The target was a bacterial DUF3060 domain-containing protein.

Target sequence: MRTRTTSLIAAAALAASTLLMAPATTAQADERSCRSSLGAITVDNLRVPSGATCTLNGTRVKGTVVVAGGATLRATAVNVVGNVQAEGHRHVQLDRSTVGGSVQLKQGGTATLRSNRVTGDIQLFTNRGTETVSSNRVNGNLQCKENSPAPTGGSNVVQGNKEDQCKRL

Starting minibinder sequence: DLLEDLRRYVERVFRRYGRPLDPREARRAFERFLRRHGLDDDDDDDDDRRRRRRIAWDLLWEFNRMVDRRNRQ

Predicted starting complex, target first:
Amino acid sequence: MRTRTTSLIAAAALAASTLLMAPATTAQADERSCRSSLGAITVDNLRVPSGATCTLNGTRVKGTVVVAGGATLRATAVNVVGNVQAEGHRHVQLDRSTVGGSVQLKQGGTATLRSNRVTGDIQLFTNRGTETVSSNRVNGNLQCKENSPAPTGGSNVVQGNKEDQCKRL
Amino acid sequence: DLLEDLRRYVERVFRRYGRPLDPREARRAFERFLRRHGLDDDDDDDDDRRRRRRIAWDLLWEFNRMVDRRNRQ
């Protein structure tokens, strides 16, 4: 009994101090790096580092997913509250997923976006690989500009506008 | 310069809300910024419209990063 009280007292005194008005020591900008696979866990933000491949199955991201240059994301049945952003990426696959913000892929390689619900926009700009955009529900716009080859797919339900290269998808 | 205007604008938006923005609120705020700067989309067959859309796209990318950072605070 005496040994328990000694331990607890020491721990509590430090935590109450005080000057920790700066919760900057809290991981407030937490960004989980993923170079392999994540299951149905919850993370704050996610980064697929340069050249890495990250596979997500059922993962919840409370913030944003960033796909770095040369990186690959393969996401199925994920929930992203924020955005999915990729620049210079090798490949982005997003299937049966929900994105509360926008999906933005620019100056990258290939992509497959199938059966997603996106509250913001889907934007594909200046990508240089095959892109397939099929059966998505988009509350904003579907915008596809200066991609080569032009994106393919179809059966997208877009509340805003289907624009440019994606007018008929 | 335009990016600095965007940064100042995002700060004003968060001061007004006093809380994190959901994606719809963020989208509406961004569309308002575009209208104030004459960058919104009125015609999709114009070469000048193409350049303005590219600018708006780059701004949205930065805007989303700024909002995401502030929402985490």

All structures and binding effects described here were computed, and confirming them would take experiments.

## Variant 1: D41M/R65L

Carrying D41M/R65L, the binder was predicted to bind far more weakly than the starting design, which served as the first baseline. Binder D41 had sat in a loop without a stable target contact, and R65, on helix 3, had only grazed target Q85. The variant could not be placed reliably on the target, a loss these sparse contacts did not explain.

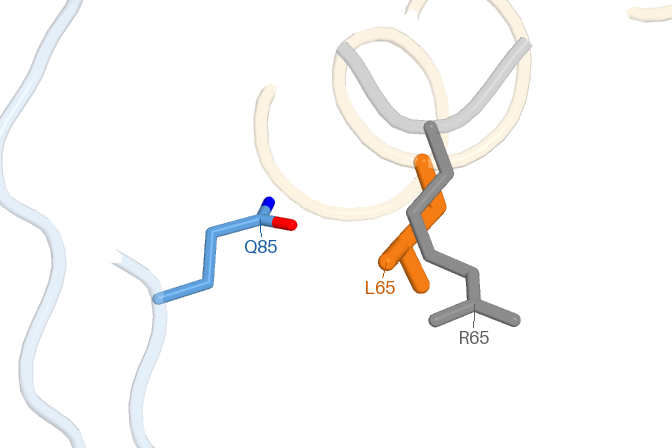
R65L beside target Q85, with the old side chain in gray, the new one in orange and the target in blue. The close-ups each come from a single predicted structure, whose polar contacts are dashed; the text counts only contacts that most of the models share.

## Variant 2: L60P/R72S

When L60P/R72S was evaluated, predicted binding fell far below the baseline. On helix 3, binder L60 had brushed target Q104, D121 and Q123, while R72 had hydrogen-bonded to target N45. No dependable pose remained. Proline may have disrupted the helix, and serine may have been too short to reach N45.

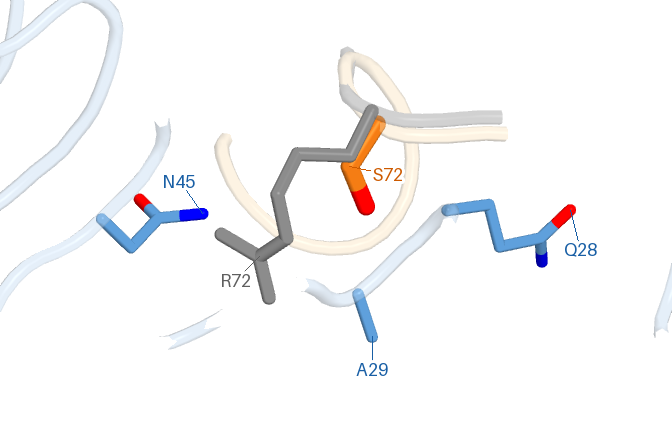
R72S overlaid on the earlier pose, near target Q28, A29 and N45.

## Variant 3: W61K/R65K

Modelling W61K/R65K suggested much poorer binding, with no clear placement. Binder W61, on helix 3, had rested against target Q85 and Q104 and made a backbone hydrogen bond with Q85, which R65 scarcely reached. Trading a broad ring for a flexible, charged chain seemed the likelier problem, although the changes were not tested separately.

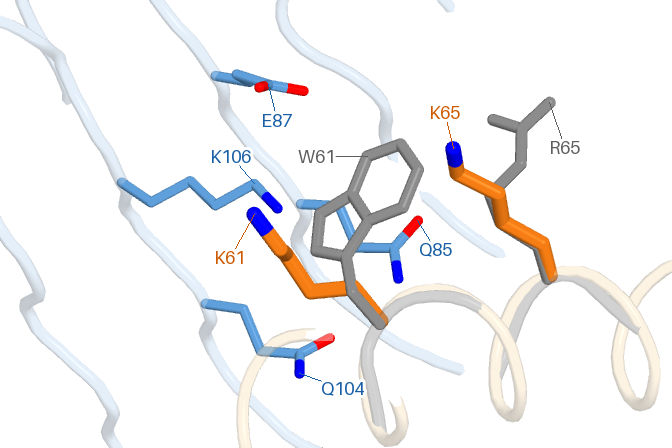
W61K/R65K overlaid on the earlier pose, with target Q85, E87, Q104 and K106.

## Variant 4: L60K

The binder was modified through L60K, and its predicted affinity fell. Leucine had made only glancing contact with target Q104, D121 and Q123, yet lysine left the pose uncertain. Despite the nearby acidic D121, a long, charged side chain apparently fitted poorly against these strands.

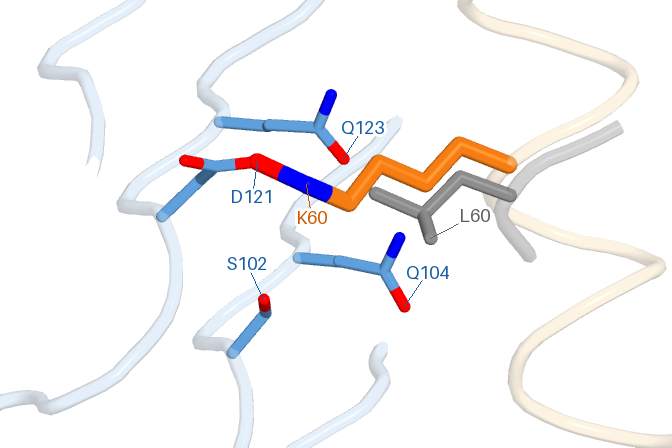
L60K among target S102, Q104, D121 and Q123.

## Variant 5: R27L/L60F

R27L/L60F pushed predicted binding sharply downward and left no reliable pose. Binder R27, on helix 2, had formed a salt bridge with target D121, which leucine could not supply. Phenylalanine may also have crowded the spot where L60 had lightly met the target. Either change could have been responsible.

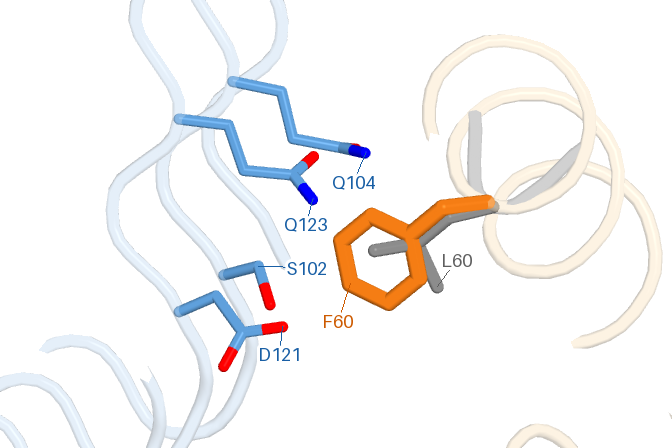
L60F overlaid on the earlier pose, near target S102, Q104, D121 and Q123.

## Variant 6: W61F/R65K/R72Q

Carrying W61F/R65K/R72Q, the binder improved in predicted binding and became the baseline. Binder F61 still leaned on target Q104 but lost the Q85 contacts, K65 grazed Q85 as arginine had, and Q72 lay against target N45 without the former hydrogen bond. Binder R53 also lost its salt bridge to target E163. The contacts therefore did not explain the gain, but the tolerance of K65 strengthened the earlier suspicion of W61K.

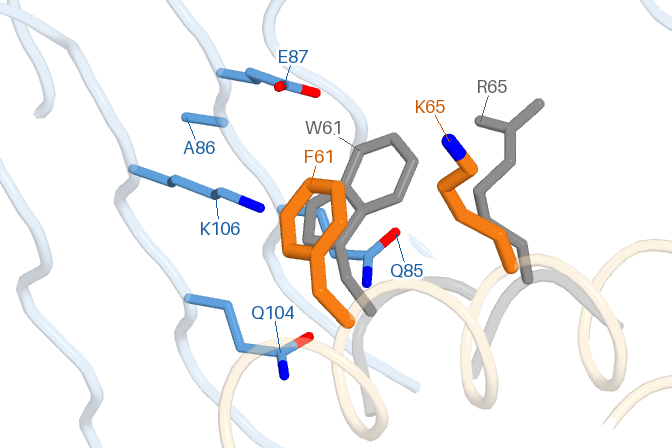
W61F/R65K beside target Q85, A86, E87, Q104 and K106.

## Variant 7: R54W/F61N

On evaluation, R54W/F61N was predicted to bind far more weakly than the new baseline, and its placement was unresolved. Binder R54, on helix 3, had only skimmed target K145 and E146, while F61 had pressed against target Q104. Losing that ring plausibly hurt, though the bulky tryptophan could also have interfered.

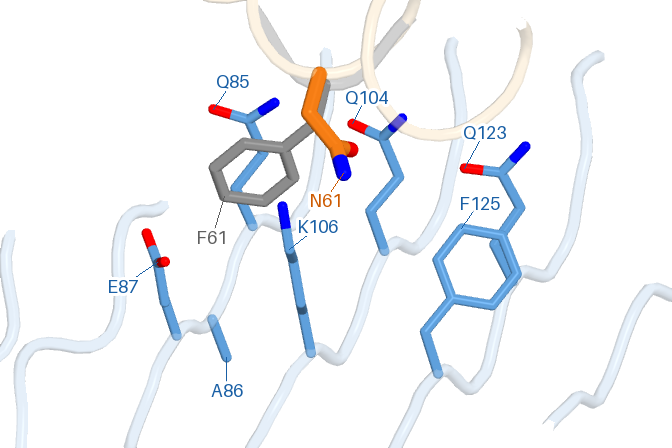
F61N overlaid on the earlier pose, with target residues including Q85, Q104 and K106.

## Variant 8: L60S

Modelling L60S suggested better binding, and the change was carried forward. Where leucine had merely brushed target Q104, D121 and Q123, serine formed a hydrogen bond with Q104. A small hydroxyl-bearing side chain probably suited this polar patch better than leucine or the longer lysine.

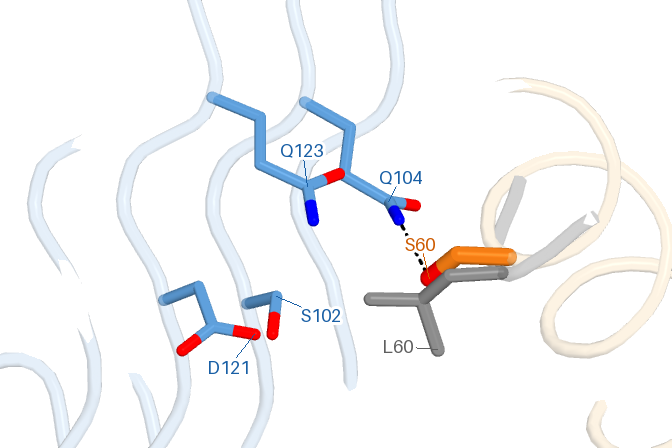
L60S among target S102, Q104, D121 and Q123.

## Variant 9: R53K/R54H

With R53K/R54H, predicted affinity rose substantially, and this variant became the baseline. Binder R53 had held its positive charge close to target K145, whereas K53 formed a salt bridge with target E163. Binder R54 had contacted target F125 and paired with E146, whereas H54 lay against K145 and hydrogen-bonded to D164.

Nearby, binder R50 and D58 gained salt bridges to target D164 and K145 respectively, and binder W57 reached target E163. Together, the changes seemed to improve charge matching along this stretch of helix 3.

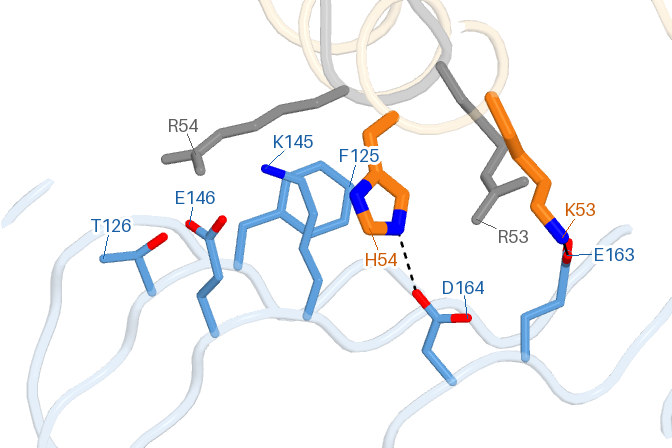
R53K/R54H near target F125, K145, E146, E163 and D164.

## Variant 10: D68N/Q72V

D68N/Q72V pushed predicted binding downward. Binder N68 still touched target T64 but lacked the hydrogen bonds that aspartate had made to T64 and N83, while V72 contacted target E31 as well as N45. Binder P20 and N71 gained contacts with target A27 and A29 respectively, but binder P23 left target G100 and G101. The new contacts apparently did not make up for those lost.

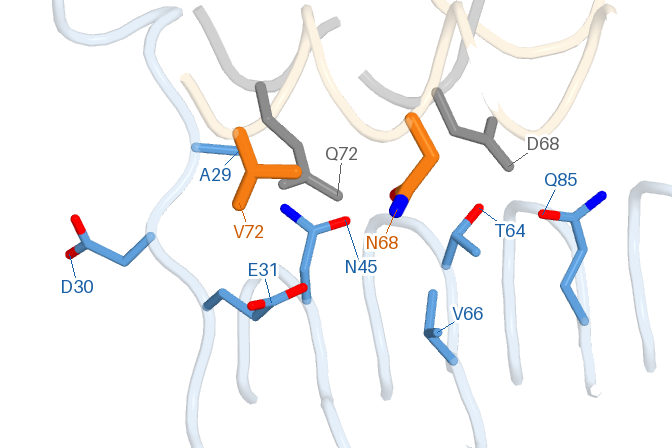
D68N/Q72V with target residues including E31, N45 and T64.

## Variant 11: S60A/F61M

Carrying S60A/F61M, the binder was severely impaired in predicted binding and had no convincing pose. In the current baseline, binder S60 hydrogen-bonded to target Q123, while F61 nestled against target E87, Q104 and K106 and made a backbone hydrogen bond with Q85. The hydroxyl and the ring were removed together, so their costs could not be separated.

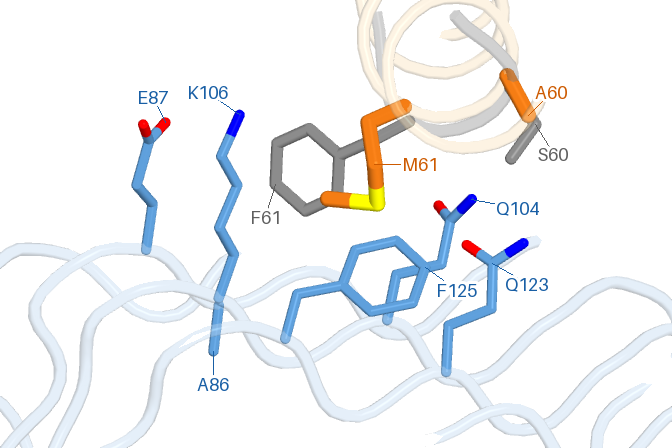
S60A/F61M overlaid on the earlier pose, near target E87, Q104, K106 and Q123.

## Variant 12: D58E

When D58E was evaluated, predicted binding was weaker than the baseline. The longer acid switched its salt bridge from target K145 to K106. Binder H54 gained a hydrogen bond to target K145 and F61 gained packing with Q85, but R50 and H54 lost their bonds to target D164, and W57 left E163. Even with charge preserved, one extra methylene seemed enough to unsettle the network.

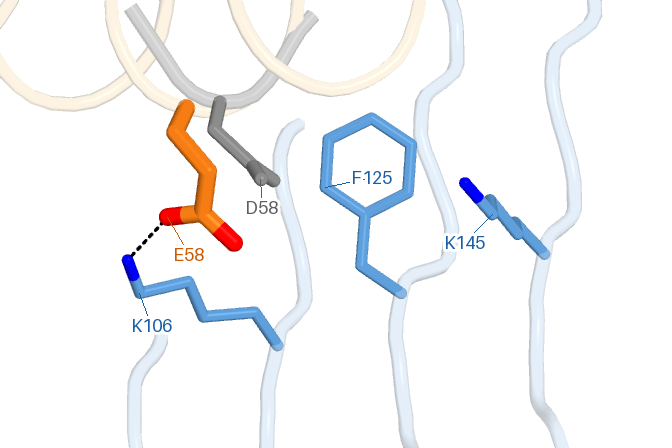
D58E beside target K106, F125 and K145.

## Variant 13: E62L/D68L

Modelling E62L/D68L suggested much poorer binding. Binder E62 had formed a salt bridge with target K106, whereas L62 found no lasting partner. Binder L68 touched target T64 but could not keep the hydrogen bonds to T64 and N83. Among other shifts, binder P23 moved from target G100 and G101 to V81. Hydrophobic side chains appeared to be poor substitutes opposite these polar residues.

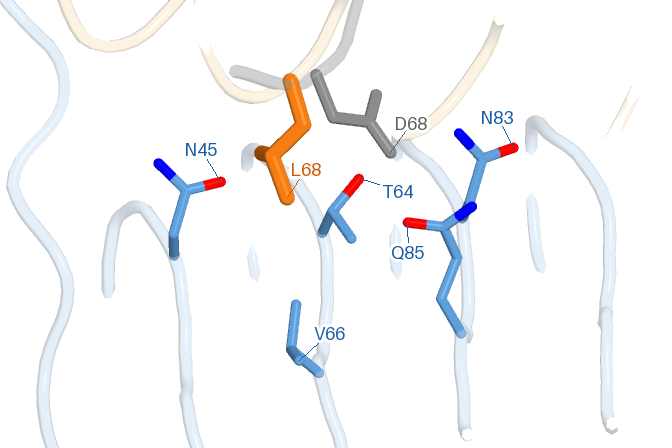
D68L near target N45, T64, V66, N83 and Q85.

## Variant 14: F61Y/D68N/Q72M

The binder was modified through F61Y/D68N/Q72M, and its predicted affinity held roughly steady, so the baseline stayed. Binder Y61 kept a ring against target Q104 and K106. Binder M72 contacted target E31 and N45 and bonded backbone to backbone with A29, while K65 lost its salt bridge to target E87. This time binder N68 hydrogen-bonded to target T64, N83 and Q85, suggesting that such bonds mattered more there than charge.

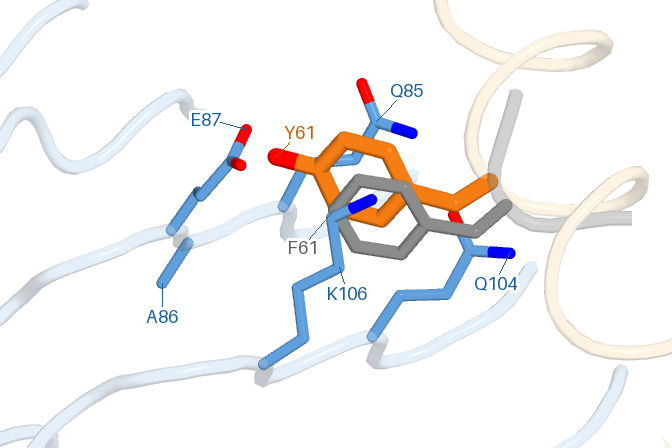
F61Y beside target Q85, A86, E87, Q104 and K106.

## Variant 15: F61N/N64V/K65I

F61N/N64V/K65I drove predicted binding far downward, leaving no trustworthy pose. The binder gave up the F61 ring, the N64 amide that had hydrogen-bonded to target Q104, and the K65 charge that had paired with target E87. Any of these losses could have contributed.

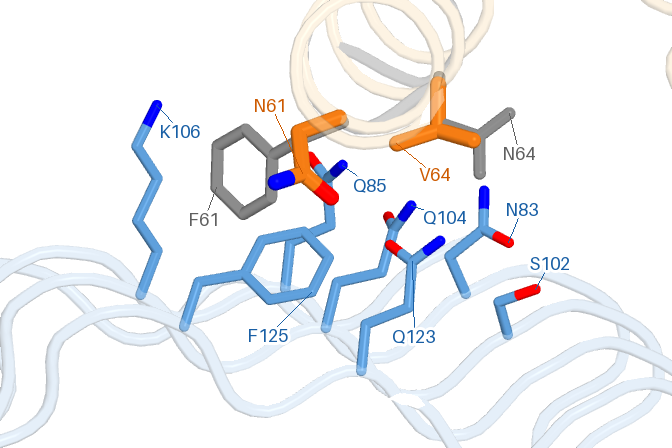
F61N/N64V overlaid on the earlier pose, near target N83, Q85, Q104 and K106.

## Variant 16: N64S

Carrying N64S alone, the binder was greatly impaired in predicted binding. Binder N64 had fitted against target N83 and Q104 and hydrogen-bonded to the latter. Serine bonded to target D121 instead, with the binder in a different pose. Asparagine's reach and amide group probably helped hold the helix in register.

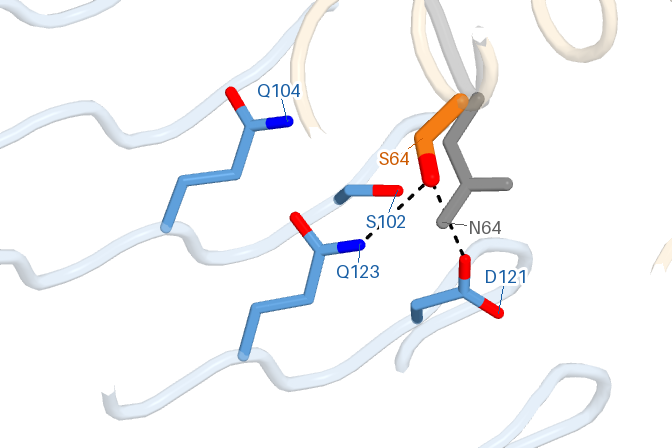
N64S with the old binder overlaid on the new pose, near target S102, Q104, D121 and Q123.

## Variant 17: P23H/W57K/F61V

On evaluation, P23H/W57K/F61V was predicted to bind far more weakly, without a settled placement. Binder P23 had rested on the target loop at G100 and G101, and W57 had spread across target F125, Q143, K145, E163 and D164. Replacing both along with F61 likely removed much of the close packing, though no single change could be blamed.

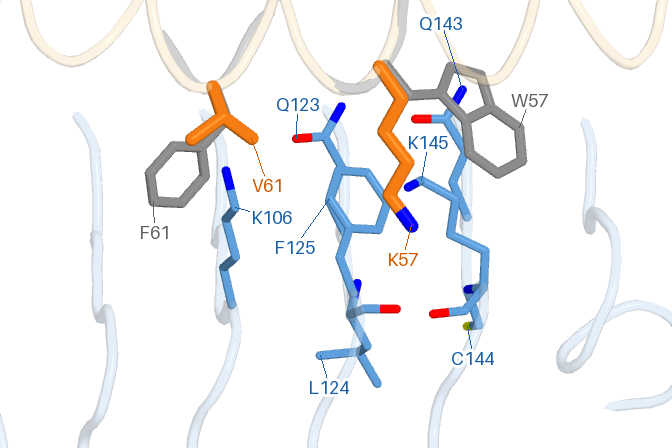
W57K/F61V overlaid on the earlier pose, near target K106, F125, Q143 and K145.

## Variant 18: W57N

Modelling W57N suggested poorer binding, so it was not kept. Of tryptophan's broad footprint, asparagine retained only target F125. Binder R50 and H54 also lost their bonds to target D164, although H54 gained one to K145. The large ring appeared both to cover the surface and to support neighbouring polar contacts.

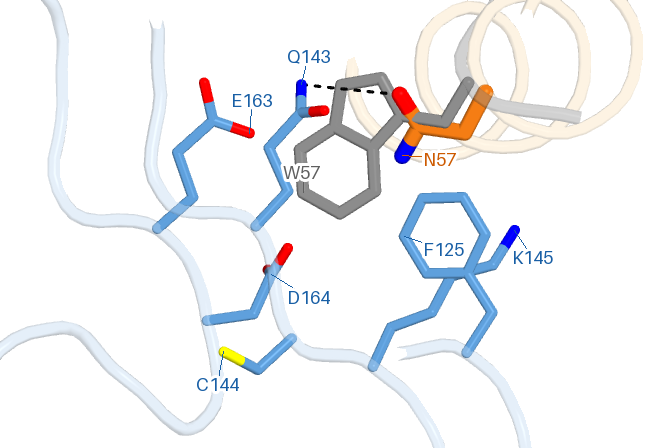
W57N near target F125, Q143, K145, E163 and D164.

## What the target wanted

The best design was variant 9, which combined R53K/R54H/L60S/W61F/R65K/R72Q. It was predicted to bind far better than the starting design, with a confidently modelled interface.

Final sequence: DLLEDLRRYVERVFRRYGRPLDPREARRAFERFLRRHGLDDDDDDDDDRRRRKHIAWDLSFEFNKMVDRRNQQ

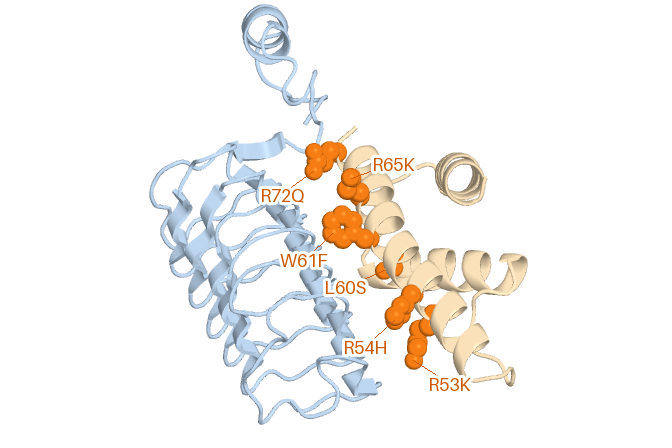
The final complex, with the target in pale blue, the binder in pale orange and side chains that differ from the start as orange spheres.

The predictions favored helix 3 lying across the target's polar strands with a pair of aromatic anchors: tryptophan at binder position 57, over target F125 and K145, and a ring at 61, against target Q104 and K106. Phenylalanine served at 61, and tyrosine appeared tolerable. Around them, the predictions favored well-sized hydrogen-bonding groups: serine at 60 for target Q104 or Q123, asparagine at 64 for Q104, and aspartate, or in one context asparagine, at 68 for target T64 and N83.

The favored design also matched charges. Binder R50, K53 and H54 met the acidic target E163 and D164, binder D58 and E62 met target K145 and K106, and binder K65 met target E87. Helix 2 added P23 against the target's glycine pair and R27 opposite D121, while position 72 accepted several side chains near target N45.

The predictions argued against bulk at binder position 60, a longer acid at 58, and shorter side chains at 57 or 64. On the less direct evidence of combined changes, they also disfavored nonaromatic residues at 61 and hydrophobic replacements for the acids at 62 and 68.